Mutating a minibinder against a DUF6188 family protein

The target is a DUF6188 family protein from Planococcaceae: MTEQKYIQQLLEVCCLHQTIDSLHFWGPAYELSCDNSFYEEVRLTVEGAFELVQNEETTYVTPETSEKIVYLITLARRKISSVQLVEPNNLLLTFGSGLKLKVIGDNGPFESWQLKAKAEDDQILIVAGPGEQLSLFK

The starting minibinder is: QRADYEEELLEEFLEEIEDELRDIQALNGGGPGLVIIVFYDPDDDDDEVLFRFSTRFDDDDSEEEELEFYKKIARVLVPFVKKTKAKVKINFPN

Modelled complex:
Amino acid sequence: MTEQKYIQQLLEVCCLHQTIDSLHFWGPAYELSCDNSFYEEVRLTVEGAFELVQNEETTYVTPETSEKIVYLITLARRKISSVQLVEPNNLLLTFGSGLKLKVIGDNGPFESWQLKAKAEDDQILIVAGPGEQLSLFK
Amino acid sequence: QRADYEEELLEEFLEEIEDELRDIQALNGGGPGLVIIVFYDPDDDDDEVLFRFSTRFDDDDSEEEELEFYKKIARVLVPFVKKTKAKVKINFPN
């Protein structure tokens, strides 16, 4: 099994059928979180650009946009119906009714997104970093 | 010190934002749709809670109305976070 295929499976365990139940923002970093039967806490940190698809319209949101929270809050209470790692390191979440979030993996010299999942005896950190790096830390 | 000055500014700004958030809640009505928690110390994740506000949102409202309500909340918070650098957590209880 390739590392990318293994990471795709971990993303599915963490995200599929889970509902976005909180949103955090700390300056440039924005996090979406959900509960999970395996992990006590699953958090997706979005630092890179992203595309939001609503009602068949796509909005591209840059990392410098000060109003990123206005776009991300539309995901509140939405259930994740699919999660896909799309080359190069884009993270695509589908929520139903045509609502989609695509985090762009390329953020220049900076990380674009991280997914953290924590349980009593298991921790996962997936990082989409510079140079199309995709790293898994356990 | 910096903390004292910033705390005073944060308290004034929170009072203004709280009134605006309550106006939004009054217009939309309903049960708790989200909980907003503001943390004072931008350098520490174990911050003291400075502001906690629960809003109400009617479960019978359409998806469009729900989205517009959430966007109104977010628009109120944007200038606050830009000015104060506060950490904000928004919970969406089910």

All structures and outcomes described here are computed predictions, with none measured in an experiment.

1. The first round tests A74Y/P93A. In the binder's second helix, A74 rests against target I69, V70 and I73, while loop residue P93 makes a backbone hydrogen bond to target R77. Computed binding goes down, and the starting design remains the parent sequence. Y74 meets target F25, E67 and I69, and the binder's backbone bonds from positions 33 and 93 to target R77 disappear. The tyrosine may be too bulky for alanine's place, though either mutation could be responsible.

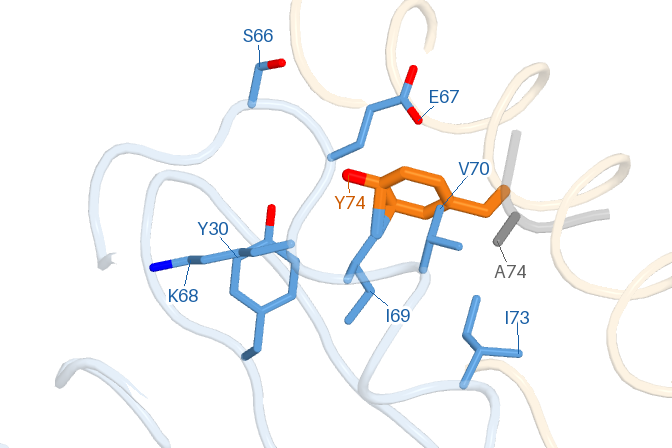
A74Y near target I69, V70 and I73, with the old side chain in gray, the new one in orange and target residues in blue. These views use one predicted model apiece and draw its polar contacts as dashes; some don't hold up in repeat predictions, and the text doesn't count them.

2. L77F/N91G changes a second-helix leucine lying against target F25 and a third-strand asparagine that only grazes target D21 and S22. The pair is predicted to be tolerated but brings no gain and is not kept. F77 has little contact with target F25, which binder I90 now touches, and G91 remains peripheral. Contacts gained and lost may roughly cancel.

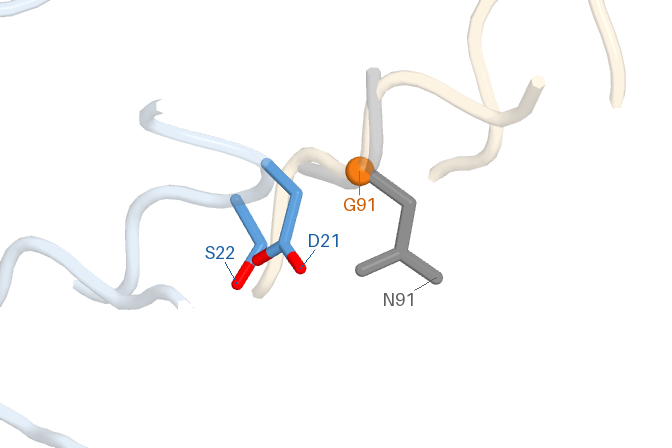
N91G beside target D21 and S22.

3. K82Y/F92K alters two loop residues. K82 brushes target S66, whereas F92 pairs its backbone with target D21 and nestles among target S22, L23, I73, A76 and R77. This variant is expected to be a far weaker binder and is dropped. It cannot be placed reliably on the target, so its contacts are unknown. A plausible cause is the cost of putting charged lysine into a partly nonpolar site beside an arginine.

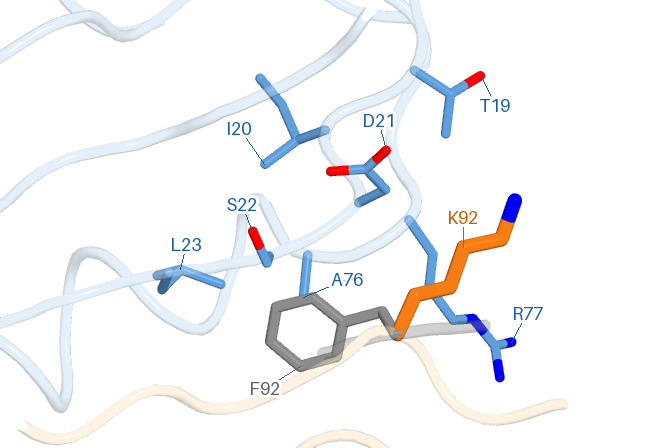
F92K with target D21, L23, A76 and R77.

4. K89N/F92H replaces the same phenylalanine, along with a third-strand lysine that leans on target H24. Computed binding falls steeply, so the parent sequence stays. Again there is no dependable bound arrangement to inspect. Both large losses involve removing F92, which suggests that the smaller, more polar histidine ring cannot substitute for it, although neither round changes F92 alone.

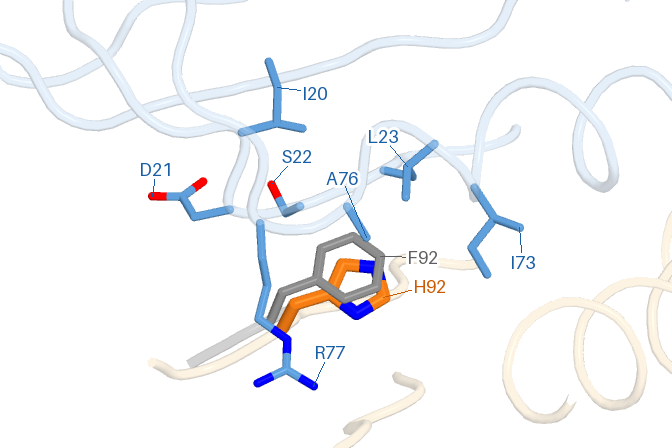
F92H with target L23, I73, A76 and R77.

5. In K87S/P93L, the third strand gives up a lysine touching target W26, and the following loop gives up the proline bonded to target R77. The result is about level with the parent sequence by the score and is not adopted. S87 hydrogen bonds to target H24, and L93 preserves the bond to target R77. Because that bond uses the binder's backbone, it probably does not require proline.

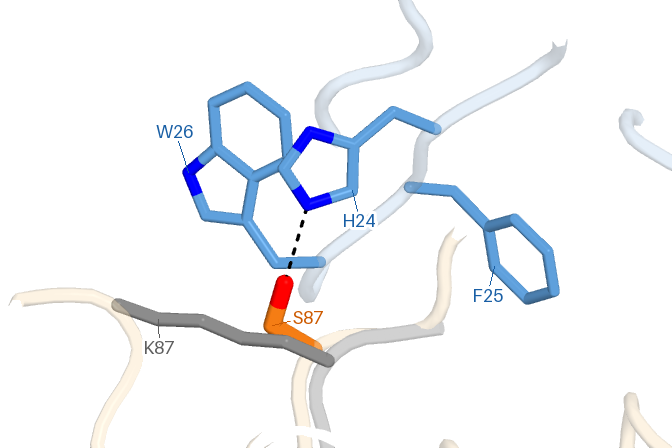
K87S next to target H24, F25 and W26.

6. E63W/N91H enlarges two marginal residues: E63 in the second helix, near target R78, and N91 in the third strand, near target D21 and S22. Computed binding hardly moves, and neither mutation is retained. W63 lies against target R78, while H91 contacts target D21 and hydrogen bonds to its backbone. Such contacts at the rim may only repay the cost of displacing water.

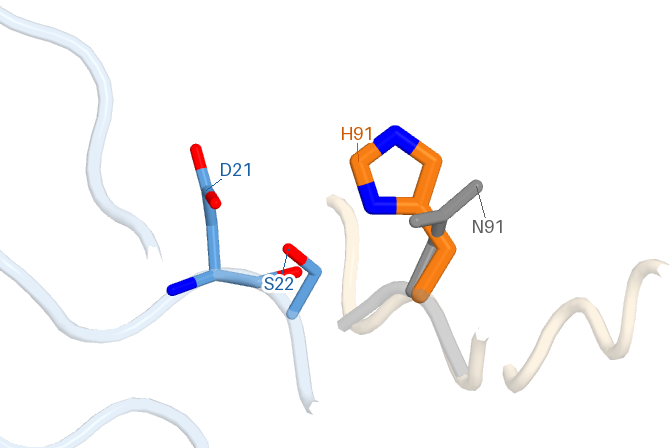
N91H alongside target D21 and S22.

7. Next comes Y70D/K82S. Y70, in the second helix, touches target I73 and A76 and hydrogen bonds to target R77, while K82 skims target S66. The pair is predicted to stabilize the complex, and this variant becomes the parent sequence. D70 still touches target I73 and forms a salt bridge with target R77, although binder P93 loses its bond to that arginine. S82 has no lasting contact. The new charge pair is the likeliest explanation, but a contribution from K82S cannot be excluded.

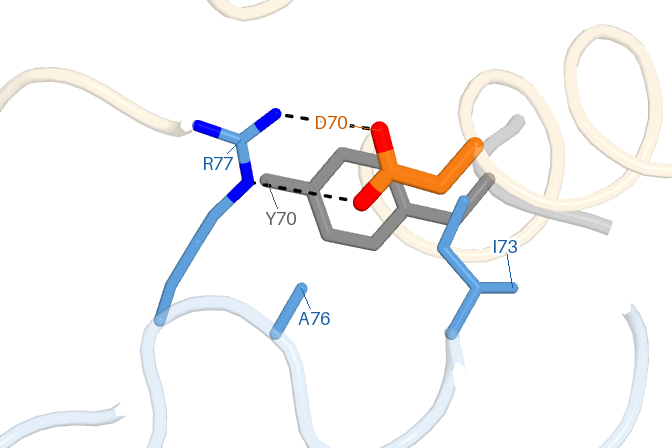
Y70D with target I73, A76 and R77.

8. D70E/K89R keeps both charges while lengthening the side chains that meet target R77 and H24, respectively. The variant is inferior by the score and is set aside. E70 retains the salt bridge, R89 still touches target H24, and binder E66 also pairs with target R77, while binder V88 loses its packing against target F25. These contacts do not clearly explain the decline, though the longer side chains may fit less comfortably.

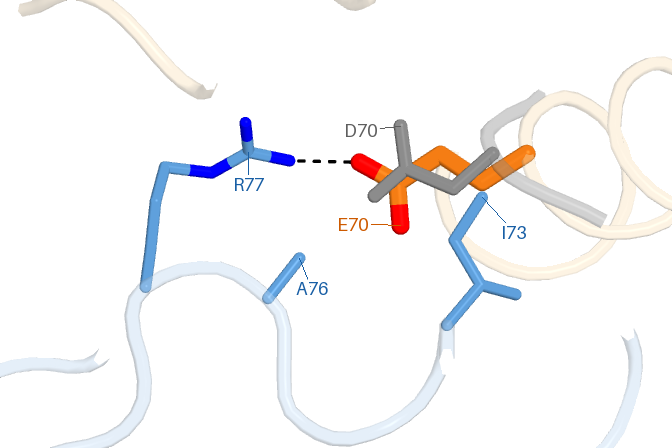
D70E near target I73, A76 and R77.

9. E66S/V81A trims two residues of the second helix. E66 has only a glancing contact with target R77, and V81 sits against target F25. The mutations are predicted to be damaging and are discarded. A81 still reaches target F25, but binder A74 loses target V70 and I73. Target R77 gives up its bond to binder G33 and engages binder T55 and F57. The binder appears to settle differently, and either mutation could cause that shift.

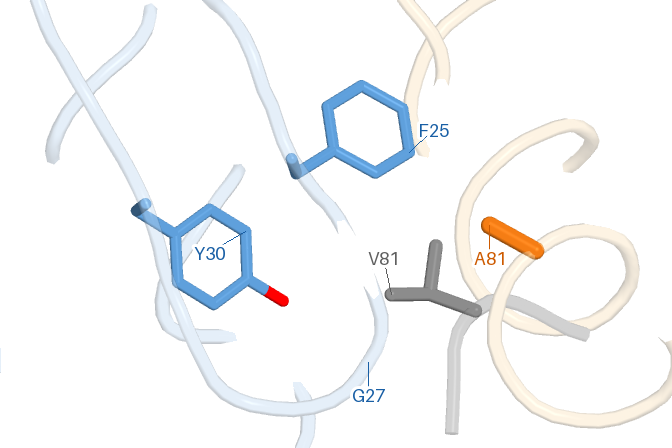
V81A with target F25, G27 and Y30.

10. L34F/V78I adds bulk at L34, a first-strand residue just within reach of target R77, and at V78, a second-helix residue touching target S66 and E67. Computed binding goes down, leaving the parent sequence in place. I78 extends its contacts to target I69 and V70, and the backbone of F34 takes over from binder G33 in bonding to target R77. Crowding under the helix or the exchanged hydrogen bond could account for the loss.

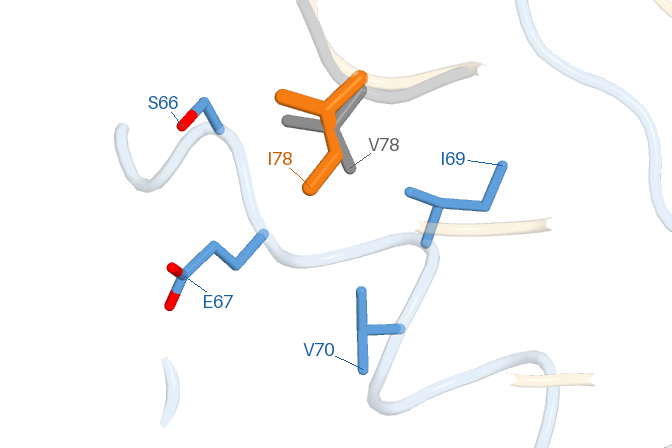
V78I among target S66, E67, I69 and V70.

11. E66D/V81F returns to the glutamate near target R77 and the valine against target F25. It is predicted to destabilize the complex and is not carried forward. D66 makes no persistent contact, F81 touches target F25 and I69, and binder V88 no longer packs against target F25. Together with round 9, this hints that valine is a suitable size at position 81. Both rounds also remove E66, however, so its loss is an equally consistent explanation.

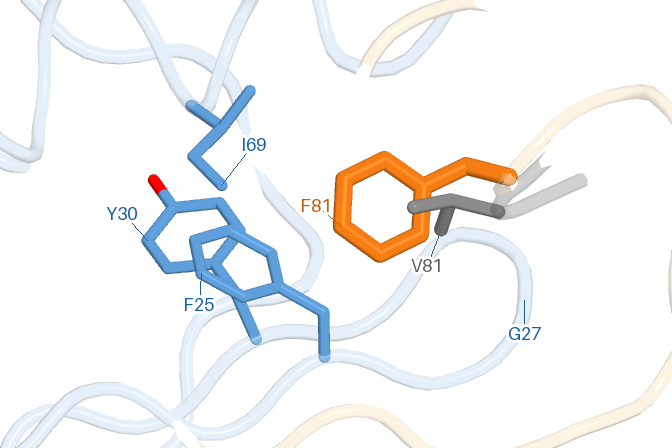
V81F near target F25, Y30 and I69.

12. K87S/V88I changes neighbors in the third strand. K87 touches target W26 but holds its positive charge close to target R43, and V88 both packs against target F25 and pairs with its backbone. The combination is predicted to be advantageous and gives the new parent sequence. S87 keeps the contact with target W26 and hydrogen bonds to target H24, while I88 retains the backbone pairing without the packing. Binder V81 also reaches target I69, and binder N91 bonds to target S22. Relief of charge repulsion may help, but K87S gave no net gain in round 5, so V88I or the changed background may matter too.

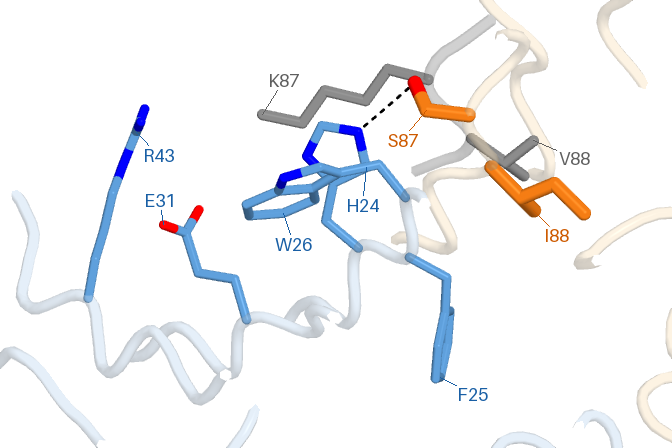
K87S/V88I with target H24, F25, W26 and R43.

13. D59S/S82V affects two loop positions. D59 has no regular partner on the target, and S82 now lightly touches target S66. The variant is expected to be a weaker binder and is not kept. V82 presses against target S66 and binder E63 forms a salt bridge with target R78, but binder P32, V81 and N91 lose their respective interactions with target R77, I69 and S22. A branched valine may constrain the loop unfavorably, although D59S could also act indirectly.

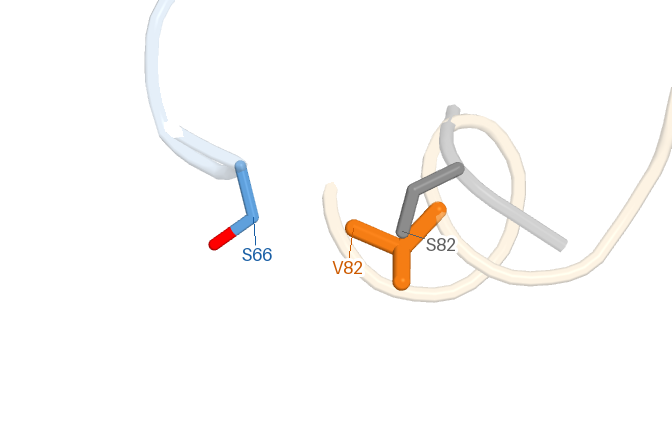
S82V beside target S66.

14. F13E/P93L mutates F13 in the first helix and P93 near the binder's end, neither of which consistently touches the target in this parent sequence. Computed binding is essentially unchanged, and the parent sequence stands. L93 restores a backbone bond to target R77, while binder N91 loses its bond to target S22. As in round 5, position 93 seems able to accept leucine.

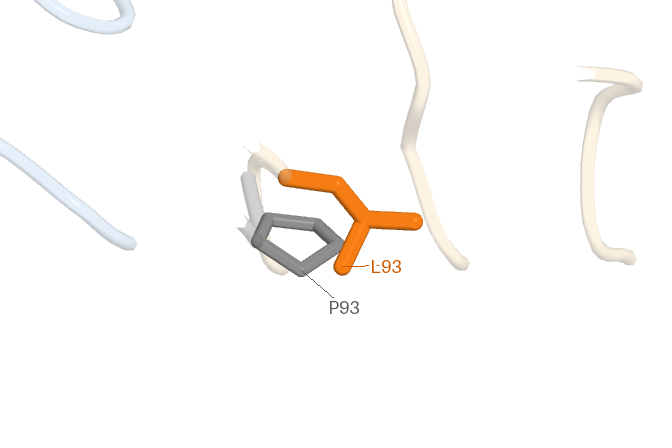
P93L, with no target residue close enough to be drawn.

15. V78S/K89L puts a polar residue where valine meets target S66 and E67, and a nonpolar one where lysine lies on target H24, near the like charge of target R43. The pair is predicted to be damaging and is dropped. S78 hydrogen bonds to the backbone of target S66, L89 still touches target H24, and binder N91 loses its bond to target S22. Serine's hydrogen bond may be a poor exchange for valine's packing.

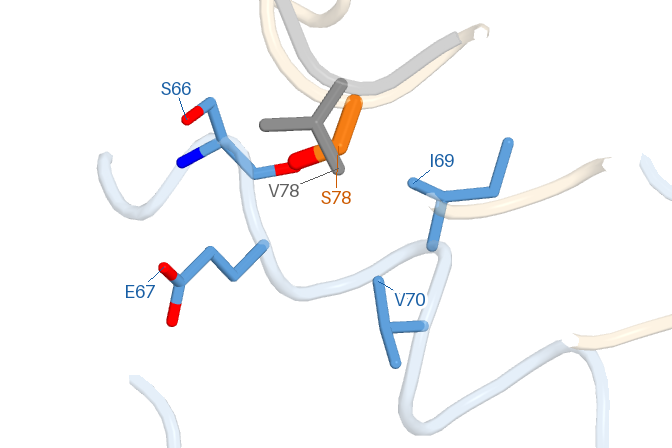
V78S with target S66, E67, I69 and V70.

16. E48P/K89L combines the same replacement of the lysine on target H24 with a mutation at E48, a second-strand residue with no stable target contact. This pair is predicted to be tolerated, without a gain that would change the parent sequence. L89 stays against target H24, binder P42 reaches target W26, and binder N91 again loses its bond to target S22. The comparison points to V78S as the likely problem in round 15, unless E48P is compensating here.

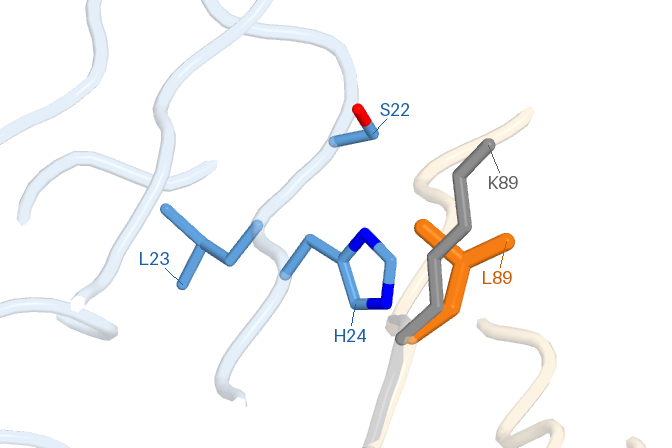
K89L near target S22, L23 and H24.

The best design comes from round 12 and carries Y70D/K82S/K87S/V88I. It is far superior to the starting design by the score, and its interface is predicted with confidence.

Its sequence is: QRADYEEELLEEFLEEIEDELRDIQALNGGGPGLVIIVFYDPDDDDDEVLFRFSTRFDDDDSEEEELEFDKKIARVLVPFVSKTKASIKINFPN

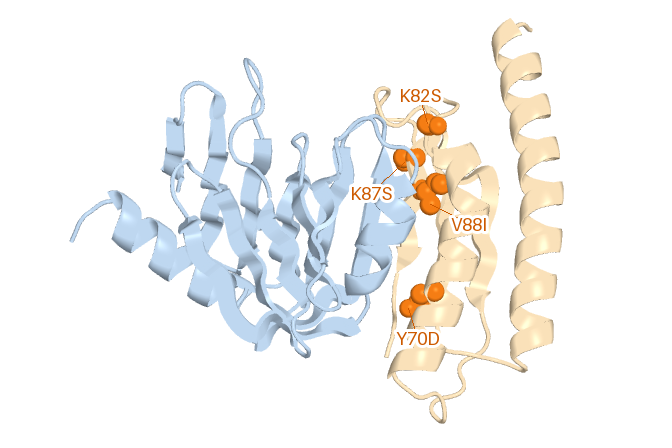
The whole final complex, with the target in pale blue, the binder in pale orange and the side chains that differ from the start as orange spheres.

Against this target, the predictions favor a binder strand and adjoining loop that pair backbone to backbone with target F25, L23 and D21, here through binder positions 88, 90 and 92. Phenylalanine at 92, set against target L23, I73 and A76, appears especially important, since the variants with lysine or histidine there suffer the largest predicted losses. At the strand's other end, a small, neutral hydrogen-bonding residue at 87 is favored in combination with isoleucine at 88. Positions 91 and 93 seem more permissive, and position 89 can accept leucine.

Along the binder's second helix, the predictions favor compact nonpolar side chains: alanine at 74 against target I69, V70 and I73, valine at 78 against target S66 and E67, and valine at 81 against target F25 and I69. Target R77 is best met by a short acidic side chain at binder position 70 and a backbone hydrogen bond from binder G33. Because the mutations come in pairs, these individual preferences are inferences. On that basis, the changes to avoid are added bulk at 74, 78 or 81, smaller replacements for the two valines, a longer acid at 70, and a charged or polar substitute for F92.